The target is a pyridoxamine 5'-phosphate oxidase N-terminal domain-containing protein from the Terrabacteria group.

Target sequence: MTLSASAITESVAERLARETVVWLTTVGRTGAPVPTPVWFEWSGTEFLIFSQPATAKLANIEKNPQVALNFNSSAHGGEVSVFTGKAHVDPDGPTAEEWAAYVEKYRGDMAGLDYTPERFRQDYATLIRVAPDRLRGW

Starting minibinder sequence: ESATLFFVLRKKGDKIMLRLYYEGKVYVFEIDPKTLEIKSANGNASSFDEVLEKMSKKEAEEFKKKLLEAVKEALKKQ

Predicted structure:
Amino acid sequence: MTLSASAITESVAERLARETVVWLTTVGRTGAPVPTPVWFEWSGTEFLIFSQPATAKLANIEKNPQVALNFNSSAHGGEVSVFTGKAHVDPDGPTAEEWAAYVEKYRGDMAGLDYTPERFRQDYATLIRVAPDRLRGW
Amino acid sequence: ESATLFFVLRKKGDKIMLRLYYEGKVYVFEIDPKTLEIKSANGNASSFDEVLEKMSKKEAEEFKKKLLEAVKEALKKQ
Repeated sequence: MTLSASAITESVAERLARETVVWLTTVGRTGAPVPTPVWFEWSGTEFLIFSQPATAKLANIEKNPQVALNFNSSAHGGEVSVFTGKAHVDPDGPTAEEWAAYVEKYRGDMAGLDYTPERFRQDYATLIRVAPDRLRGW
Repeated sequence: ESATLFFVLRKKGDKIMLRLYYEGKVYVFEIDPKTLEIKSANGNASSFDEVLEKMSKKEAEEFKKKLLEAVKEALKKQ
């Protein structure tokens, strides 16, 4: 199930390229929503999220793949984009193009945390993919 | 149809970064603002010419025209 092309407008695509943090909400073992801010890259069809292994979000996704992703709103509750879909772990990792795009987006932030891109990828080795099936916004 | 091809330009230092989204994939290139040379940000990734070859002749011409206009506009805003 994939979000239709008409739902991803140029303004939404620009925002996906510009935004550096998205809130990933997973479903905890009791059914509770668990929001976490994460880095992401937009592949053109999917959110790409790198995680350290054995985190709560990975355990949650394994049991229930339903997730939500949203950016911060404006101070007045506007500029809202909320994506929903199913997450999965991709053991093959990113394509060369996907990794190049991620590094272009985050190299400066990685350096601020004393990471090279190579060390970041080793530590955050688990790739989560989310192909959204719905987008809501106002 | 045209919804499957978007690009975003951002100035980053003395280069222009091109993020191209085409047919569900992302490609990142550097554009030299003086020579307009376009090269891959990652040596293991596809070259600009290789990505253009995936496009129909019509798509490639429209994309190149829009890209040139956007680059000229980005260079005028100083």

Nothing here is measured in a laboratory: the structures are predicted, and each effect is judged by how a model rates the interface.

## Mutant 1: positions 25 and 28

Replacing K to T at position 25 and V to F at position 28 gives a binder that scores far below the starting design, the initial baseline. In the binder's third strand, K25 only grazes target S43 and G44, while V28 rests against target A101 and E104. The model cannot place the mutant reliably, so its contacts are unknown. A phenyl ring may be too bulky for the space valine fills, but the two replacements cannot be judged separately. Neither is kept.

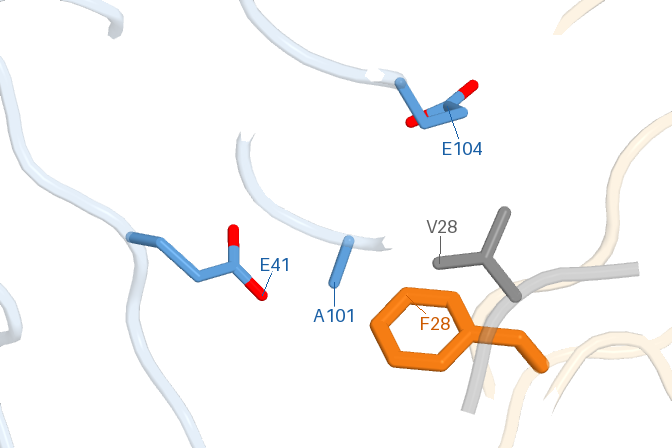
V to F at position 28, with the old side chain in gray, the new one in orange, and target E41, A101 and E104 in blue. Throughout, dashed lines are the polar contacts of just the one model drawn; the description keeps to bonds found in a majority of the models.

## Mutant 2: positions 6 and 27

With F to Y at position 6 and Y to K at position 27, the binder scores about level with the baseline. Binder Y6 retains phenylalanine's contact with target A13, reaches target I8 and hydrogen bonds to target W42. Binder K27 lies against target E97, as tyrosine does, and adds a salt bridge. Other packing contacts come and go. The new polar interactions may only repay the cost of displacing water, and the baseline stands.

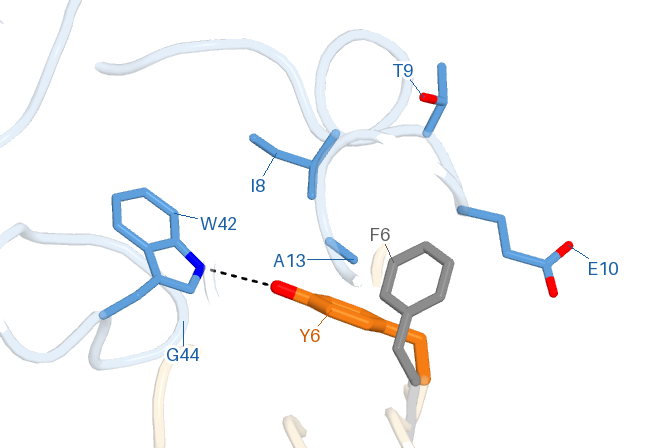
F to Y at position 6, with target I8, T9, E10, A13, W42 and G44.

## Mutant 3: positions 19 and 27

The pair R to S at position 19 and Y to I at position 27 is predicted to bind far more weakly and is discarded. In the baseline, binder Y27 touches target E97, while R19, in the binder's second strand, forms salt bridges with target E41 and E104 and a hydrogen bond to the backbone of target A101. The mutant has no dependable predicted arrangement. Serine lacks the reach and charge to link two glutamates, which plausibly explains the loss, although isoleucine may contribute.

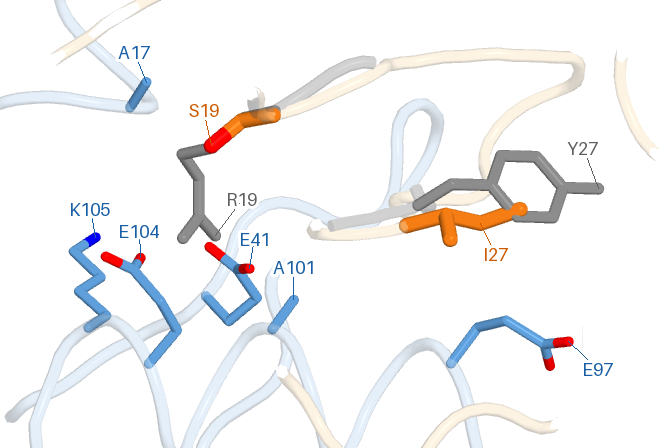
R to S at position 19 and Y to I at position 27, overlaid on the baseline pose near target E41, E97, A101 and E104.

## Mutant 4: position 44

The single replacement N to A at position 44 is predicted to bind better. Asparagine in this binder loop only brushes target A96, and alanine makes similarly faint contact with target A96, E97 and A100. Elsewhere, binder F6, Y21 and V28 gain contacts with target E14, G44 and A100, respectively, while some others lapse. Since alanine itself touches so little, the benefit may be indirect, through the way the loop settles. This mutant becomes the baseline.

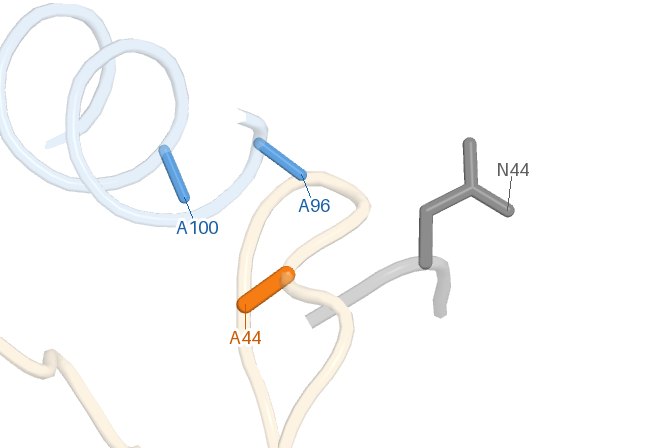
N to A at position 44, with the old binder overlaid on the new pose beside target A96 and A100.

## Mutant 5: positions 17 and 25

Combining M to L at position 17 with K to S at position 25 is predicted to destabilize the complex. Leucine, like methionine, lies against target E104, and position 25 remains peripheral. The clearer change is at target A100, which loses its packing with binder V28 and N42 and its backbone hydrogen bond to N42. That loosening may matter, but neither replacement can be singled out, and both are dropped.

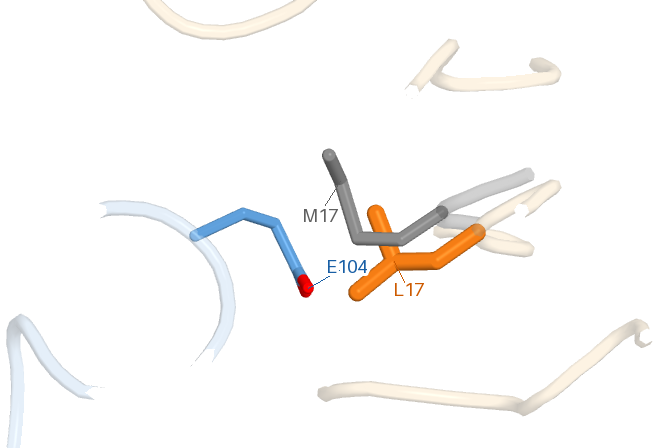
M to L at position 17, beside target E104.

## Mutant 6: positions 10 and 19

A binder carrying R to K at position 10 and R to H at position 19 is far less likely to bind, by the model, and is set aside. No trustworthy structure of this complex emerges. In the baseline, binder R10 only skims target A17 and E104, so suspicion falls on position 19. Histidine is shorter than arginine and mostly uncharged at neutral pH, making it a poor bridge between target E41 and E104.

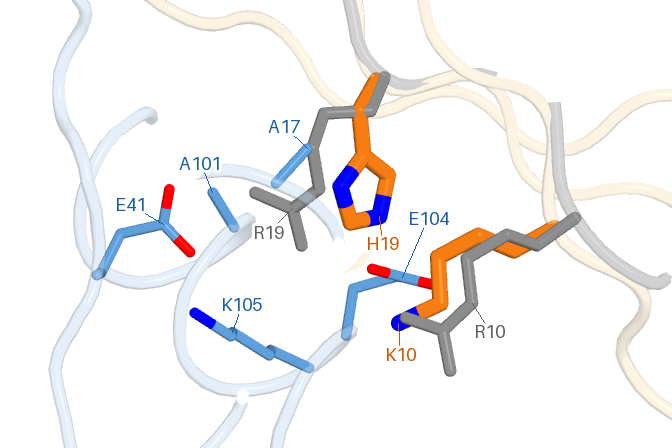
R to H at position 19 and R to K at position 10, overlaid on the baseline pose near target A17, E41, A101 and E104.

## Mutant 7: position 17

On its own, M to I at position 17 leaves predicted binding about the same, and the baseline is retained. Isoleucine takes over methionine's packing against target E104. The same contacts with target A100 disappear as in mutant 5, here without penalty. Their loss is therefore unlikely to explain that earlier decline by itself.

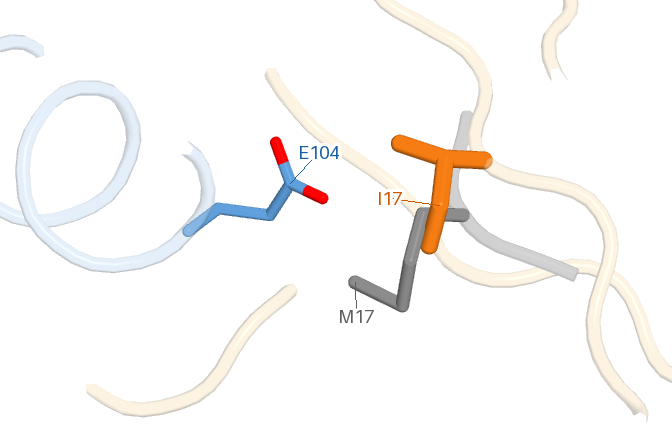
M to I at position 17, beside target E104.

## Mutant 8: positions 26 and 44

Together, V to I at position 26 and A to N at position 44 score below the baseline, and neither is adopted. Binder I26 preserves valine's backbone hydrogen bond with target S43 and its contact with target A101, but packing against S43 is lost. Binder N44 now leans on target E97. Because it reverses the favorable replacement of mutant 4, asparagine is the likelier cause.

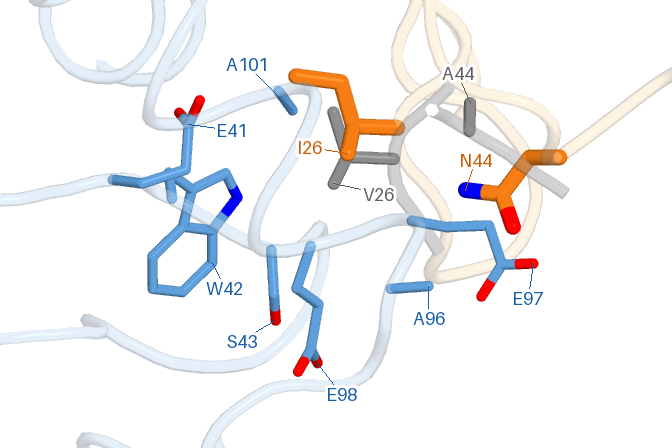
V to I at position 26 and A to N at position 44, with target residues including S43, A96, E97 and A101.

## Mutant 9: positions 6 and 26

The combination of F to M at position 6 and V to I at position 26 is predicted to bind more tightly. In the binder's first strand, flexible M6 keeps contact with target E10 and A13 and exchanges target E14 for T9. Binder I26 retains the backbone bond and packing of valine and also reaches target E98. Isoleucine shares valine's strand-favoring branched shape, and its extra carbon may fill the site more fully. The credit cannot be divided, and both replacements enter the baseline.

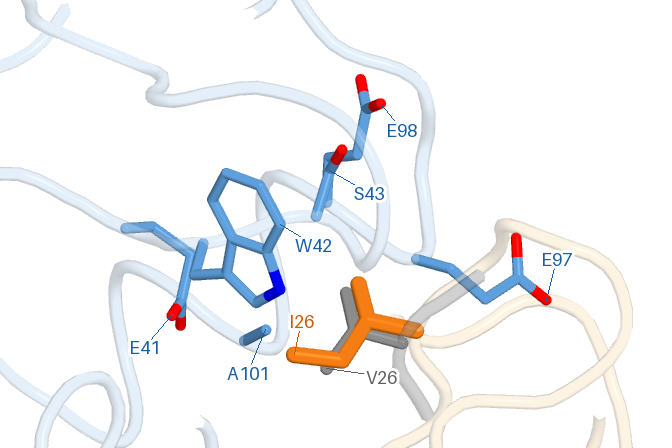
V to I at position 26, with target E41, W42, S43, E97, E98 and A101.

## Mutant 10: positions 24 and 26

Changing G to N at position 24 and I to M at position 26 yields a mutant predicted to bind worse. Asparagine packs against target T45, which glycine scarcely reaches. However, binder M26 loses the backbone hydrogen bond with target S43, along with packing on target E98 and A101. Unbranched methionine may hold the strand less firmly in place, or the binder loop may need glycine's flexibility. The baseline is unchanged.

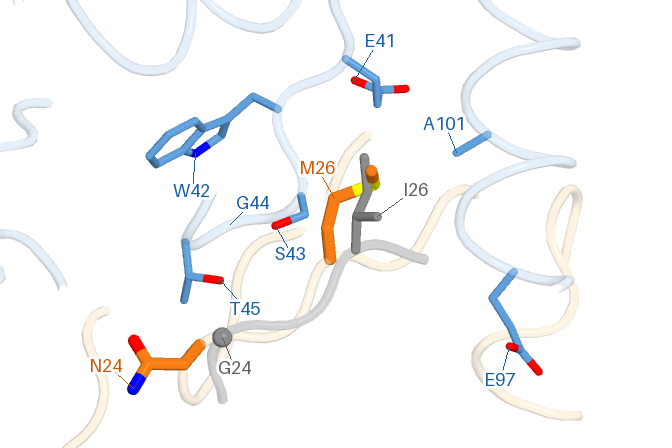
I to M at position 26 and G to N at position 24, with target residues including E41, S43, T45 and A101.

## Mutant 11: positions 17 and 70

This mutant joins M to I at position 17 with A to G at position 70 and scores above the baseline. Position 17 still packs against target E104, and position 70, in the binder's second helix, has no consistent target contact before or after. Binder R19 recovers a hydrogen bond to the backbone of target A101 that lapses in mutant 9. Isoleucine alone is neutral in mutant 7, so glycine or the altered background may matter, but the contacts do not show how. Both replacements are carried forward.

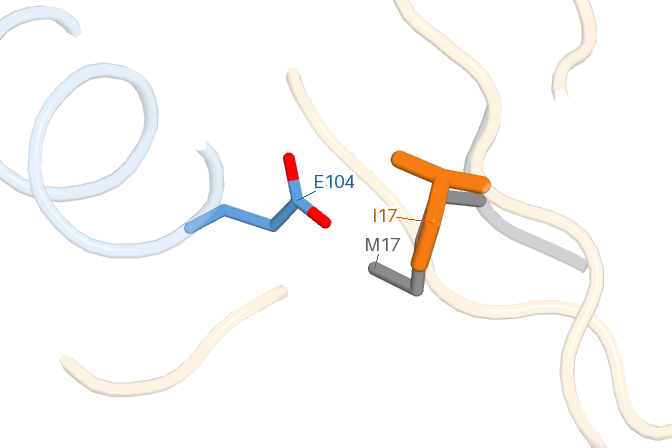
M to I at position 17, next to target E104.

## Mutant 12: positions 19 and 25

The replacements R to Q at position 19 and K to R at position 25 are predicted to destabilize the complex greatly and are rejected. Position 25 hardly touches target S43 with either side chain. Neutral glutamine, however, gives up the salt bridges to target E41 and E104 and the hydrogen bond to target A101. Binder K12 also loses its bond to the backbone of target E104. Alongside mutants 3 and 6, this suggests that the acidic patch needs arginine's length and positive charge.

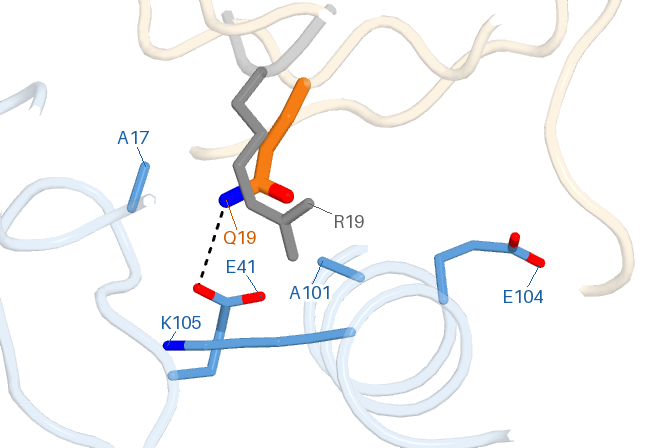
R to Q at position 19, with target A17, E41, A101, E104 and K105.

## Mutant 13: position 3

Introducing A to P at position 3 makes little difference to predicted binding. Alanine has no lasting contact with the target, whereas proline rests on target A5. A small nonpolar contact near the end of the binder chain apparently adds little, and the baseline keeps alanine.

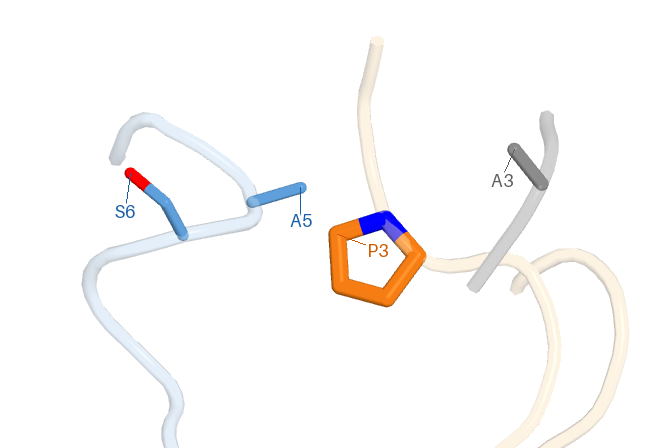
A to P at position 3, with the old binder overlaid on the new pose beside target A5 and S6.

## Mutant 14: positions 26 and 45

With I to Y at position 26 and A to G at position 45, the design scores far below the baseline. Tyrosine keeps isoleucine's packing partners and hydrogen bonds to target E41, but the backbone bond with target S43 disappears. Glycine likewise loses the bond from the backbone of binder A45 to target E97. New hydrogen bonds from binder N42 to target A100 and R107 do not rescue the design, suggesting that the lost backbone bonds matter more. Neither replacement is kept.

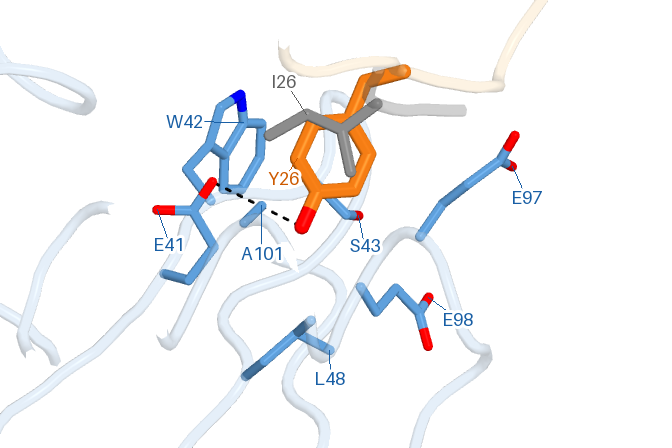
I to Y at position 26, with target residues including E41, S43, E98 and A101.

## Mutant 15: positions 26 and 27

Pairing I to M at position 26 with Y to F at position 27 makes the design less likely to bind, by the model. Phenylalanine preserves tyrosine's contact with target E97. Methionine touches all of isoleucine's partners plus target W42, yet again lacks the backbone bond with target S43. As in mutant 10, that bond is a plausible source of the decline, this time despite ample packing. The baseline stays.

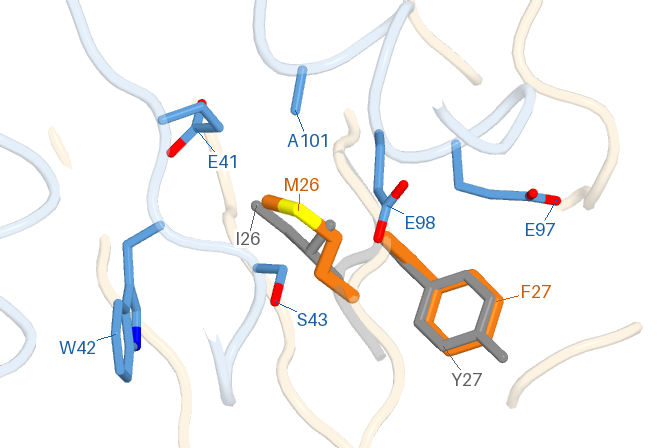
I to M at position 26 and Y to F at position 27, with target E41, W42, S43, E97, E98 and A101.

## Mutant 16: positions 45 and 73

A mutant with A to T at position 45 and E to K at position 73 scores on a par with the baseline and is not adopted. Threonine keeps alanine's backbone hydrogen bond to target E97 and adds one through its hydroxyl, perhaps merely replacing a bond to water. The charge reversal in the binder's second helix involves no steady contact with the target.

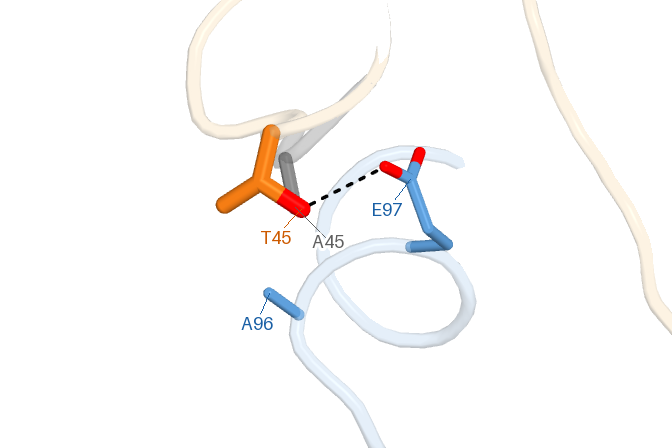
A to T at position 45, beside target A96 and E97.

## Mutant 17: positions 41 and 42

The adjacent replacements A to V at position 41 and N to P at position 42 are predicted to stabilize the complex. Valine packs against target A100, a small nonpolar residue that binder A41 only grazes. Proline remains in faint contact with A100 and gives up asparagine's slight touch on target R107. Its ring restricts the backbone and may steady the binder loop. Either effect could be responsible, and both replacements join the baseline.

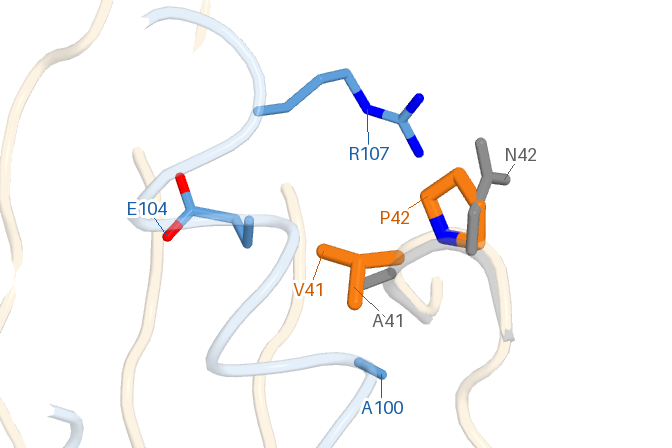
A to V at position 41 and N to P at position 42, with target A100, E104 and R107.

## Mutant 18: positions 45 and 49

Combining A to T at position 45 with D to E at position 49 leaves predicted binding essentially unchanged. Threonine retains the backbone bond to target E97 and trades alanine's packing there for another hydrogen bond. Position 49, in the binder's first helix, makes no consistent target contact in either form. As in mutant 16, the added hydroxyl brings no evident benefit, and the baseline stands.

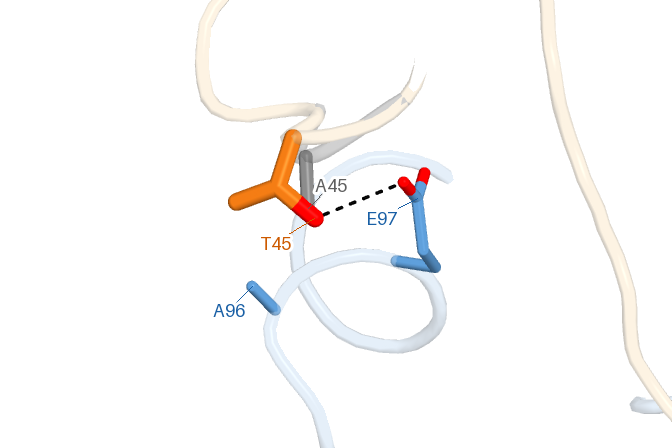
A to T at position 45, near target A96 and E97.

## What the predictions favor

The best design is mutant 17, which scores far above the starting binder. It carries F to M at position 6, M to I at position 17, V to I at position 26, A to V at position 41, N to P at position 42, N to A at position 44 and A to G at position 70.

Final sequence: ESATLMFVLRKKGDKIILRLYYEGKIYVFEIDPKTLEIKSVPGAASSFDEVLEKMSKKEAEEFKKKLLEGVKEALKKQ

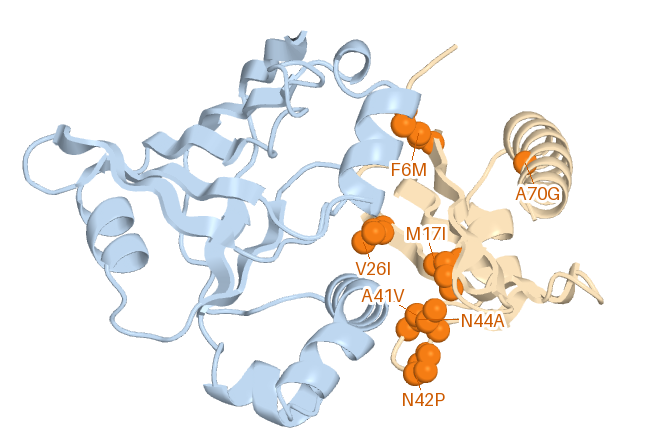
The final complex, with the target in pale blue, the binder in pale orange, and side chains that differ from the start as orange spheres.

The predictions favor a long, positive side chain facing target E41 and E104. Binder R19 bridges both, supported by binder K12 at E104. Every mutant lacking R19 scores far lower, although each also carries a second replacement. At position 26, the predictions favor a compact, branched residue such as isoleucine or valine, which preserves the backbone hydrogen bond with target S43.

Around these anchors, the favored binder uses mostly modest nonpolar side chains: M6 and V8 along the target surface from T9 to A17, I17 and V28 against target E104, and V41 against target A100. Binder Y21 covers target W42 to G44, while binder Y27, A45 and S46 hold target E97. In the binder loop, alanine is preferred to asparagine at position 44, and proline at 42 is favored together with valine at 41.

The predictions argue against shorter, neutral residues at position 19 and against methionine or tyrosine at 26. More tentatively, they disfavor a bulky ring at 28 and glycine at 45. Extra polar contacts at positions 6, 27 and 45 bring no evident gain, so the predictions favor protecting the central salt bridges and backbone pairing before adding new bonds around them.